User: The target is an EndoU domain-containing protein from Bacillaceae.

Target sequence: LVKETTKKVVKRTVKKATKGKGKANFVNIASKKRTKHILYGDKTGGGHLWPGTGNPNKTLFPKNWSAERVMHNVSDIATDPTLKWKRGRVVKSVQRYEVIGIRDGIKIKVITDGKDIITAFPIK

Starting binder: MAEEFVKEILFVFGFSSEFDKELLRQLAARVLKILAKGNPKTLKEVFDEIAKKNPEYALELMKLYFYVLRAYKRLKKEKQ

Predicted complex (target, then binder):
């Protein structure tokens, strides 16, 4: 009972701190390079900001999410201490992790190596 | 404020029961000194050093590093 109450308080506190109050409180912890990859794409993929890059296999964040809102929600998931990080692929000898969260009804997978956000995109 | 920052970290991660509280307290003190100098790049090096010495907490230290970085950027935005 106490553990459940404490966990709920932490979750509520984290949500309040990260949700913020509109645009002025948007925070992006991803590097500029990874931000460009996620939003606009590059030679390796990405490009998840509406309207996308023309690749029909790429999922897109909602049309009404600004670039800043996308990166805020991605960062919010990556920094949420209540979410579990699942071991993903090893790339160039670096272990990657996957974390999934829901923000404003959108399920988002975030991939990280613990130093940067590697990529993120909506999933079903 | 620096003290509010430390209290937030201890509150959020101390209740997880996945961290040694003394380790977390020592880490918070080092983080505050680094952030007072305005050099968040050095922050990752400290977390990596501590993770090597405490591999059972390596995953949680990565999560804490991201949380600290986010909080730092939020505080800097509010000061502008």
């Amino acid at each position: 009972l106490v553990k459940e109450t404490t966990k709920k308080v932490v979750k509520r506190t984290v949500k309040k701190a990260t949700k913020g109050k509109g645009k002025a409180n948007f925070v992006n912890i991803a590097s500029k390079k990874r931000t460009k990859h996620i939003l606009y794409g590059d030679k390796t993929g990405g490009g998840h900001l509406w309207p996308g890059t023309g690749n029909p296999n790429k999922t897109l964040f909602p049309k009404n999410w600004s670039a800043e809102r996308v990166m805020h929600n991605v960062s919010d998931i990556a920094t949420d201490p209540t979410l579990k990080w699942k071991r993903g692929r090893v790339v160039k000898s670096v272990q990657r992790y996957e974390v999934i969260g829901i923000r404003d009804g959108i399920k988002i997978k975030v991939i990280t190596d613990g130093k940067d956000i590697i990529t993120a995109f909506p999933i079903k | 404020m620096a003290e509010e920052f430390v209290k937030e970290i201890l509150f959020v991660f101390g209740f997880s029961s996945e961290f040694d509280k003394e380790l977390l307290r020592q880490l918070a003190a080092r983080v505050l000194k680094i952030l007072a100098k305005g050099n968040p790049k050095t922050l990752k090096e400290v977390f990596d050093e501590i993770a090597k010495k405490n591999p059972e907490y390596a995953l949680e230290l990565m999560k804490l590093y991201f949380y600290v970085l986010r909080a730092y950027k939020r505080l800097k935005k509010e000061k502008q």

Expert: All the structures and binding outcomes here are predictions from modeled complexes, not measurements.

User: The first trial changes the binder's Phe15 to Ile in helix 1, and Tyr65 to Phe and Phe66 to Ile in helix 4. What happens?

Expert: Predicted binding is much weaker, so the starting binder remains the working design. Phe15 lay against target Thr6 and Val10, and Phe66 nestled among target residues including Ile29, Ala78 and Trp85, while Tyr65 was peripheral. Losing those rings may cost packing, but the variant has no reliable placement to confirm it.

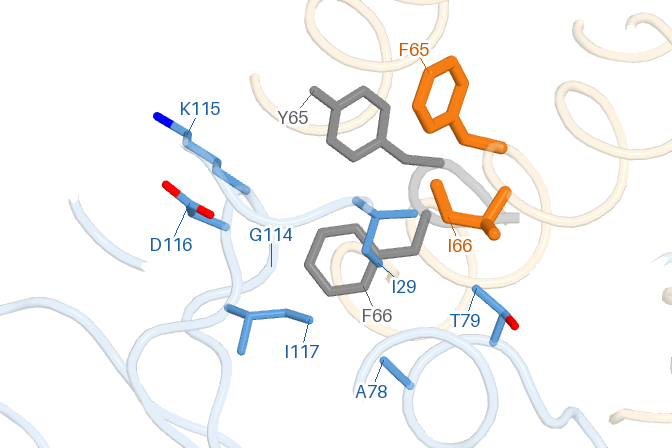
Phe66 to Ile and Tyr65 to Phe near target Ile29, Ala78 and Lys115, with old side chains gray, new ones orange and target residues blue. Only one of the repeated predictions is pictured each time, with dashes for its possible hydrogen bonds; the description keeps to bonds found in a majority of the models.

User: What about Asp48 to Glu in helix 3, with Lys63 to Val and Tyr65 to Phe?

Expert: The trio is predicted to weaken binding and is dropped. Glu48 gains a salt bridge to target Lys115, but Val63 cannot make the lysine's hydrogen bonds to the backbone of target Pro81 and Leu83. Binder Phe66 also slips off target Trp85. These losses plausibly outweigh the new charge pair.

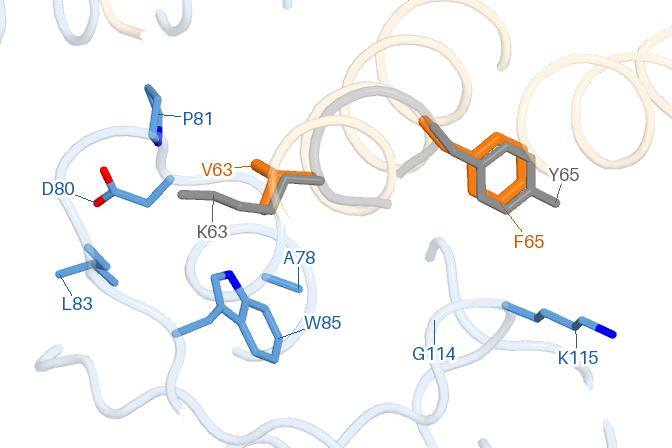
Lys63 to Val and Tyr65 to Phe, with target Pro81, Leu83, Trp85 and Lys115.

User: And Glu78 to His, near the end of helix 4?

Expert: Predicted affinity is about the same, and Glu78 stays. Either side chain only grazes target Asn25, so this position seems to contribute little.

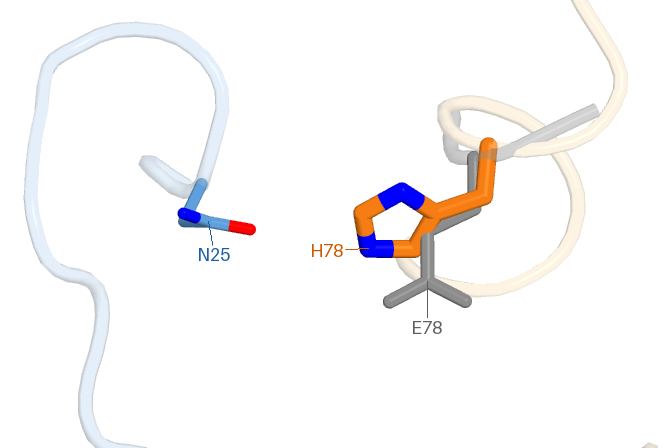
Glu78 to His beside target Asn25.

User: How do Leu59 to Trp, Lys73 to Met and Lys77 to Leu fare, all in helix 4?

Expert: Predicted affinity decreases sharply, and none is kept. Leu59 rested on target Trp85 and Tyr97, where tryptophan may be too bulky. The lysines hydrogen-bonded to the backbone of target Asn28 and Phe26, which their replacements' side chains cannot do. With no trustworthy arrangement for the variant, the cause stays uncertain.

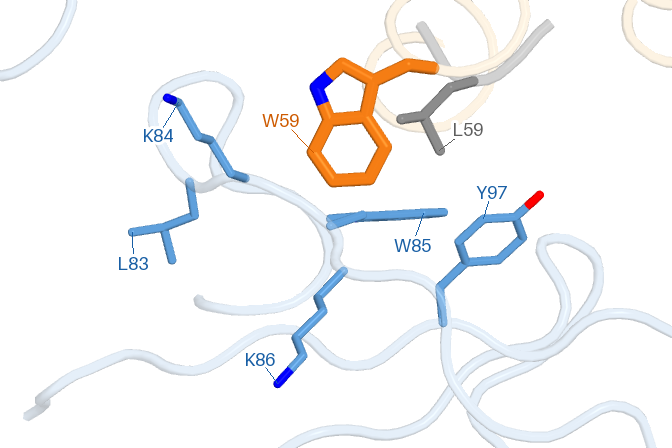
Leu59 to Trp near target Trp85 and Tyr97, with the variant laid onto the earlier design's pose.

User: Suppose we combine Leu59 to Phe, Lys63 to Leu and Glu78 to Ala.

Expert: That design is far less likely to bind, by the model, and is set aside. Phe59 still meets target Trp85 and Tyr97, and Ala78 makes no lasting contact. Leu63 touches target Trp85 but forfeits the backbone hydrogen bonds, while binder Phe66 loses target Ala78, Trp85 and Asp116. Lysine may help seat this helix.

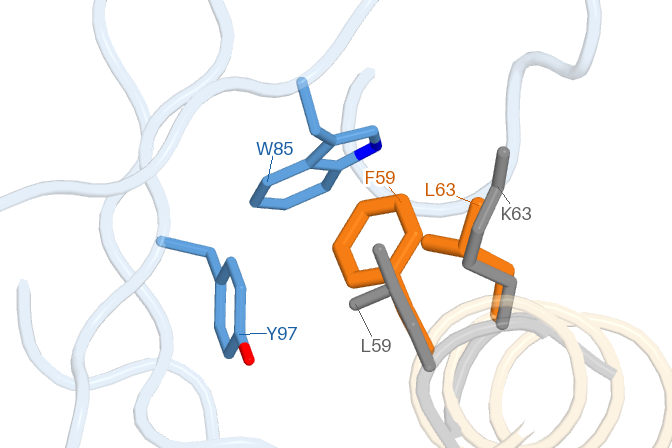
Lys63 to Leu and Leu59 to Phe by target Trp85 and Tyr97, with the old binder laid onto the new pose.

User: What comes of Leu59 to Ile, Phe66 to Leu and Lys73 to Leu?

Expert: Predicted binding is essentially unchanged, so the working design stands. Ile59 keeps target Tyr97 but loses Trp85. Leu66 covers less than the ring did, yet still reaches target Ile29 and Trp85. Leu73 trades its predecessor's hydrogen bond for packing on target Val27 and Ile29. Nonpolar contact at these sites appears sufficient.

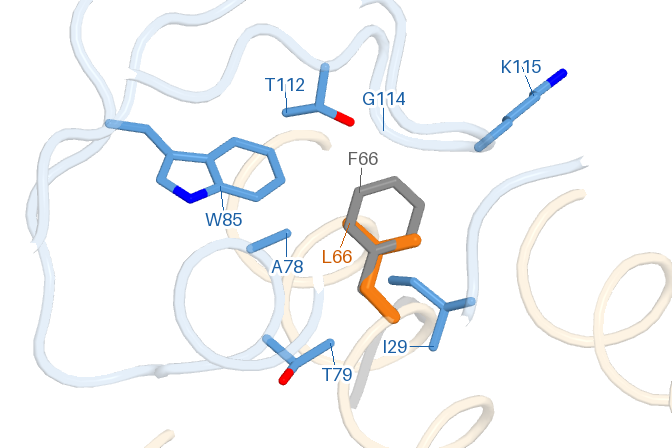
Phe66 to Leu among target Ile29, Trp85, Gly114 and Lys115.

User: Next come Lys63 to Tyr, Phe66 to Tyr and Lys77 to Val.

Expert: These are predicted to diminish binding greatly and are discarded. Both lysines had donated hydrogen bonds to the target backbone, and Tyr66 would bring a hydroxyl into a largely nonpolar site. Any of these could matter, since the model finds no dependable way to dock the variant.

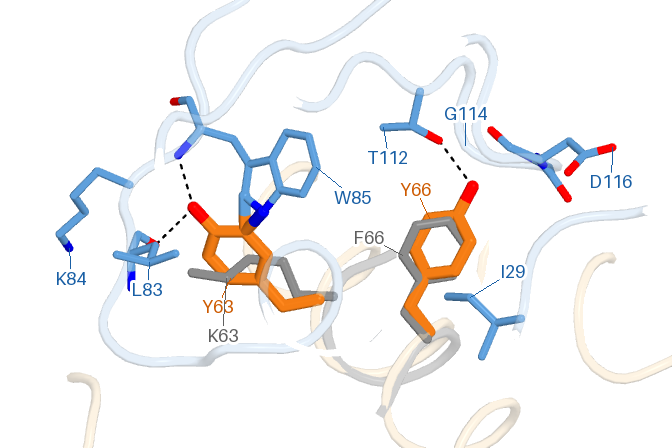
Phe66 to Tyr and Lys63 to Tyr near target Ile29, Leu83 and Trp85.

User: What about Lys44 to Asp in helix 3, plus Lys73 to Phe and Arg74 to Tyr in helix 4?

Expert: Predicted binding is weaker, and nothing carries forward. Asp44 and the binder's existing Asp48 both form salt bridges with target Lys115. However, Phe73 exchanges the hydrogen bond to target Asn28 for contact with Ile29, and Tyr74 loses arginine's packing on target Val27. The rings may fit this loop poorly.

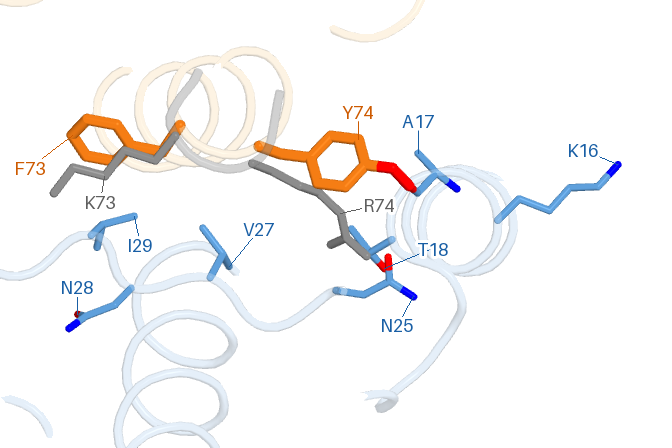
Arg74 to Tyr and Lys73 to Phe near target Asn25, Val27, Asn28 and Ile29.

User: And Asp48 to Ser, Lys63 to Gly and Leu69 to Ser?

Expert: Predicted affinity falls steeply, so these are left behind. Asp48 had no consistent partner, but the other replacements remove the side chain bonded to target Pro81 and Leu83 and the one covering target Ile29. Glycine can also destabilize a helix. These are only inferences, as no convincing complex emerges.

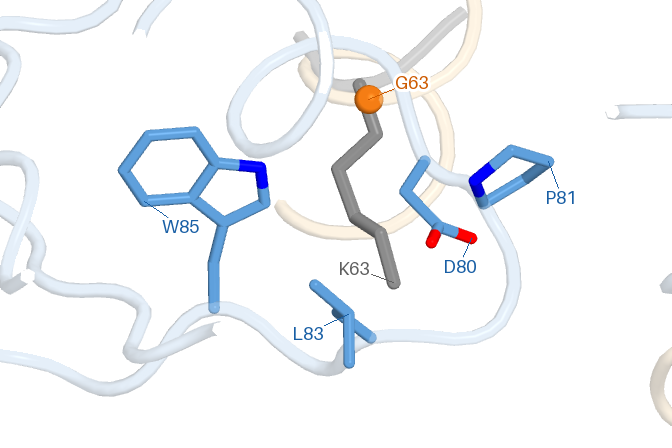
Lys63 to Gly near target Pro81, Leu83 and Trp85.

User: How about Leu59 to Lys, Met62 to Arg and Tyr67 to Ala, along helix 4?

Expert: The model makes this variant much less likely to bind, and it is not adopted. The binder shifts, and although Lys59 hydrogen-bonds to the backbone of target Trp85, Arg62 loses Met62's contact with target Tyr97 and sits near the like-charged target Lys115. Ala67 gives up packing on target Pro81. Repulsion and lost packing probably combine.

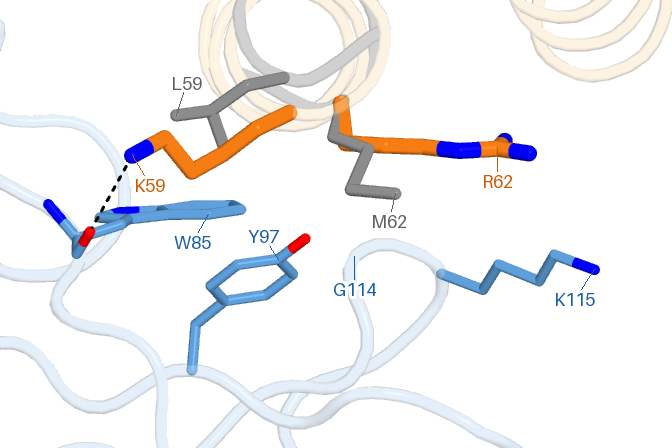
Met62 to Arg and Leu59 to Lys, with target Trp85, Tyr97 and Lys115.

User: What do Lys44 to Asp, Leu59 to Met and Leu69 to Val do?

Expert: They leave predicted binding roughly level and are not retained. Met59 preserves the packing on target Trp85 and Tyr97, as Val69 does on target Ile29. Asp44 only brushes target Lys115, which pairs with binder Asp48 without evident benefit.

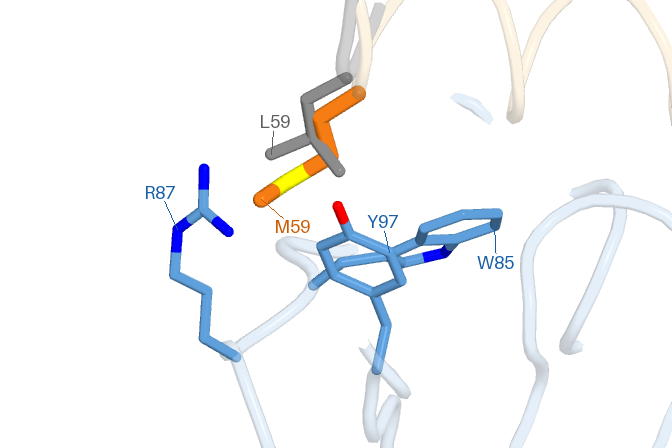
Leu59 to Met beside target Trp85, Arg87 and Tyr97.

User: Now take Phe15 to Lys and Ser16 to Tyr in helix 1, with Arg70 to Lys in helix 4.

Expert: Predicted binding is stronger, and this becomes the working design. Lys15 largely gives up the ring's contacts, but Tyr16 packs against target Val10 and Thr82, where serine had no steady partner. Lys70 trades arginine's hydrogen bonds to the backbone of target Ala17 and Thr18 for a salt bridge with target Asp76. The added ring and the charge pair could both help, though neither is tested alone.

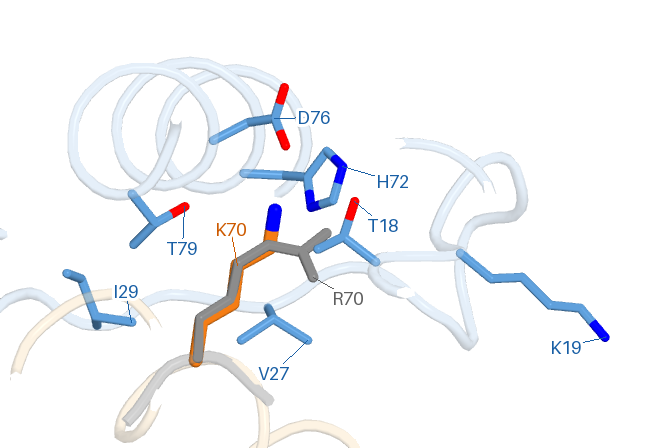
Arg70 to Lys among target Thr18, Val27, Asp76 and Thr79.

User: From that design, what does Arg74 to Lys do?

Expert: Predicted affinity hardly moves, so arginine stays. Lysine keeps the packing on target Val27 and swaps contact with target Lys19 for a hydrogen bond to the backbone of target Ala17, apparently an even exchange.

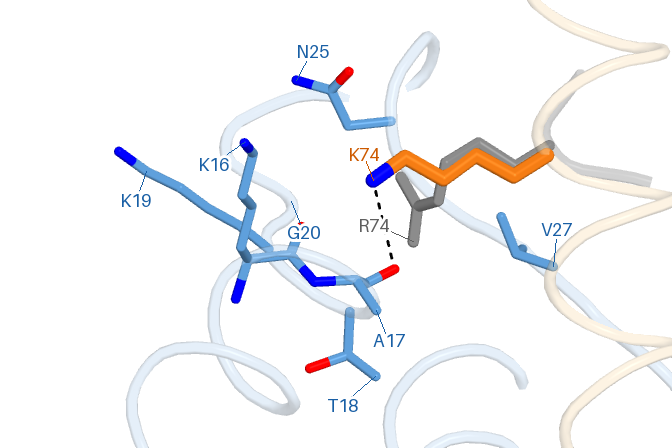
Arg74 to Lys near target Ala17, Lys19 and Val27.

User: And Phe66 to Leu on its own?

Expert: Predicted binding is comparable, and Phe66 remains. Leucine holds target Ile29, Trp85, Gly114 and Lys115 but loses Ala78, Thr112 and Asp116, while binder Lys63 loses its hydrogen bond to target Leu83. The contacts do not explain why this costs so little, but the site evidently tolerates a nonaromatic side chain.

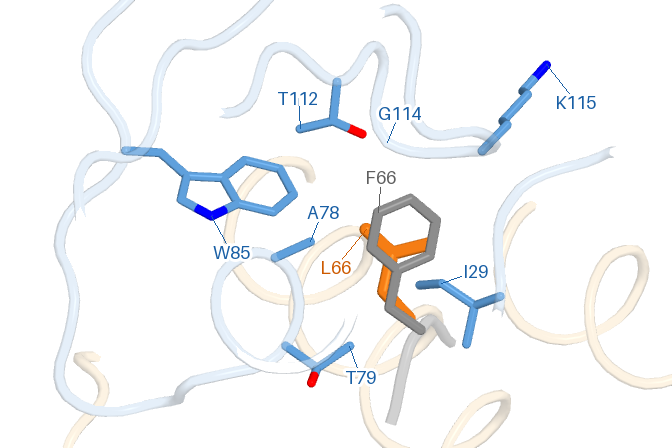
Phe66 to Leu with target Ile29, Ala78, Trp85 and Thr112.

User: What about Glu78 to Arg?

Expert: The charge reversal makes no real difference to predicted affinity and is not kept. Glutamate had no stable contact, and arginine merely skims target Asn25, consistent with a position outside the main interface.

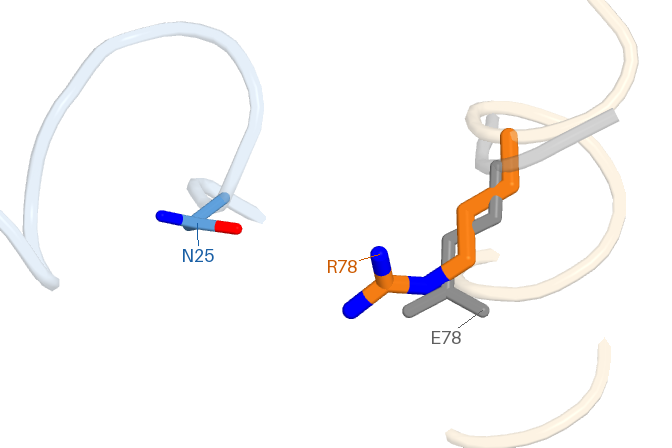
Glu78 to Arg near target Asn25.

User: How do Lys15 to Pro, Met62 to Arg and Phe66 to Arg fare?

Expert: They are predicted to weaken binding drastically and are dropped. Met62 and Phe66 both packed on target Trp85, and arginines would push positive charge into that nonpolar patch near target Lys115. Proline might also distort helix 1. The variant's placement is too uncertain to separate these possibilities.

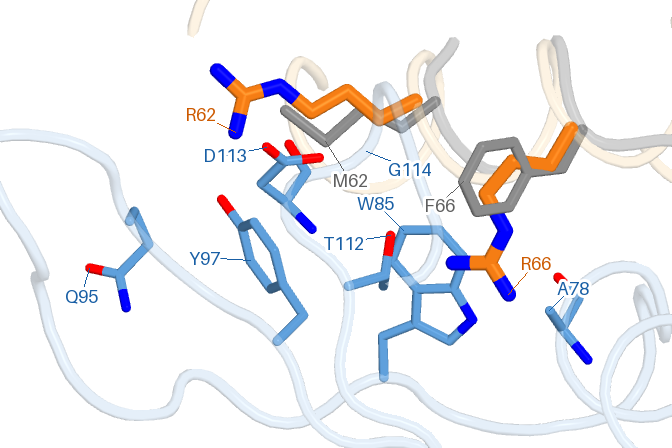
Phe66 to Arg and Met62 to Arg near target Ala78, Trp85 and Tyr97, with the variant laid onto the earlier design's pose.

User: And Val12 to Leu in helix 1, with Met62 to Leu and Lys63 to Ile?

Expert: Predicted affinity decreases, leaving the working design as it is. Leu12 has only glancing contact with target Pro81, where valine packed. Leu62 gains target Thr112 but loses Trp85 and Tyr97, and Ile63 cannot hydrogen-bond to target Leu83. Binder Phe66 also leaves target Trp85, suggesting a looser fit around that ring.

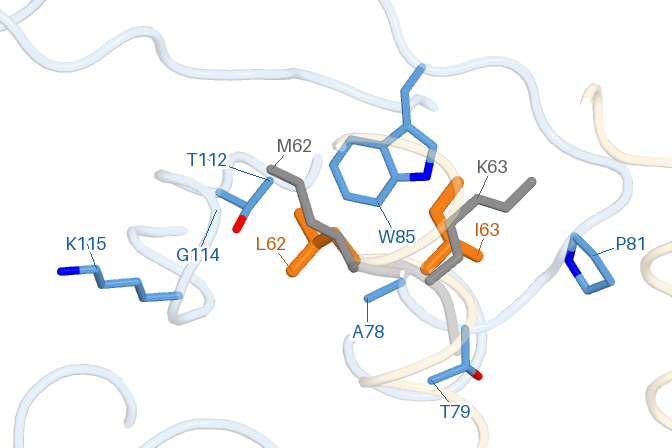
Met62 to Leu and Lys63 to Ile near target Pro81, Trp85 and Thr112.

User: What does Lys73 to Val do?

Expert: It is predicted to boost binding and joins the working design. Lysine hydrogen-bonded to the backbone of target Asn28 and touched Ile29, whereas valine packs on target Val27. A compact nonpolar side chain may suit this loop best, since the larger leucine, methionine and phenylalanine brought no gain, though each came with other replacements.

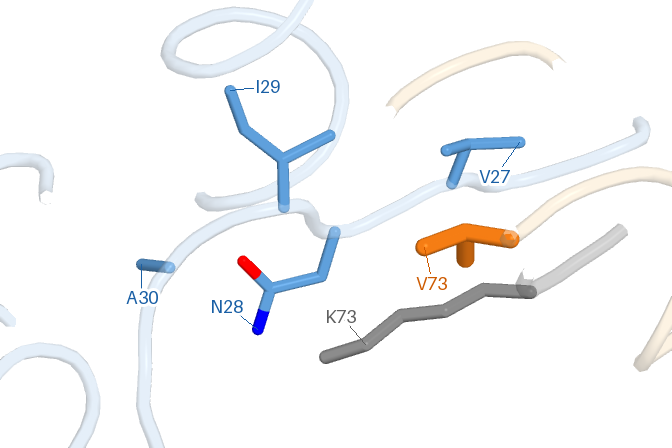
Lys73 to Val beside target Val27, Asn28 and Ile29.

User: With Val73 in place, what about Arg74 to Lys?

Expert: Predicted binding is again about the same, and Arg74 stays. Both side chains rest on target Val27, probably through their long hydrocarbon stems.

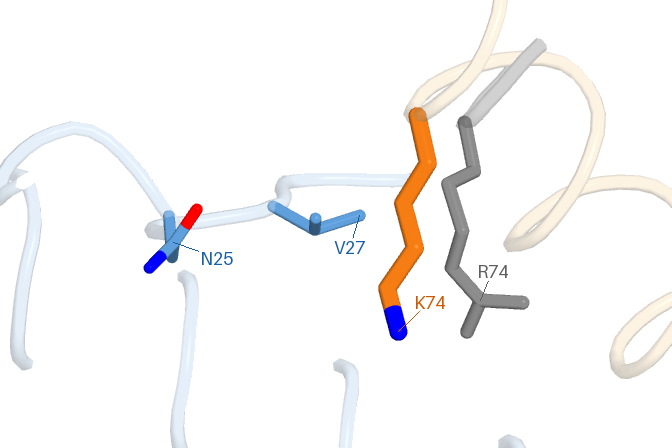
Arg74 to Lys with target Asn25 and Val27.

User: Which design comes out best, and what does this target want?

Expert: The best carries Phe15 to Lys, Ser16 to Tyr, Arg70 to Lys and Lys73 to Val. It has a confidently modeled interface and stronger predicted binding than the start.

Its sequence: MAEEFVKEILFVFGKYSEFDKELLRQLAARVLKILAKGNPKTLKEVFDEIAKKNPEYALELMKLYFYVLKAYVRLKKEKQ

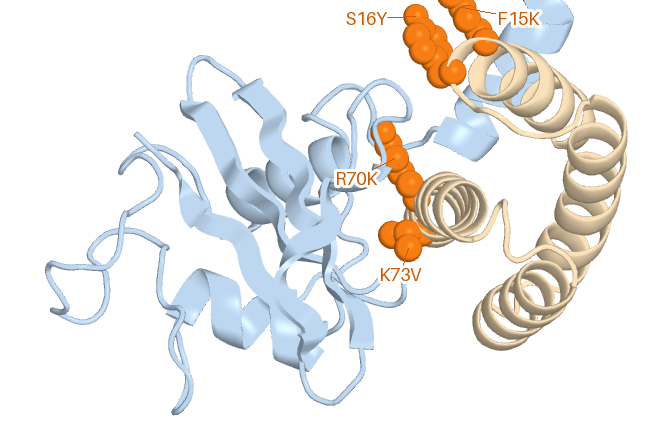
The whole final complex, with the target pale blue, the binder pale orange and side chains that differ from the start as orange spheres.

The predictions favor a nonpolar face on helix 4: leucine, isoleucine or methionine at binder position 59 and methionine at 62 by target Trp85 and Tyr97; phenylalanine or leucine at 66 between target Ile29 and Trp85; leucine or valine at 69 on target Ile29; and valine at 73 on target Val27.

Around that face, they favor binder Lys63 reaching the backbone of target Leu83, Lys70 paired with target Asp76, and Val12, Tyr16 and Tyr67 against target Pro81. Binder position 74 accepts arginine or lysine, and 78 is permissive.

They disfavor designs that replace binder Lys63 or Lys77, put a ring or lysine at 59, or place arginine at 62 or 66, although all of these were tried only in combination.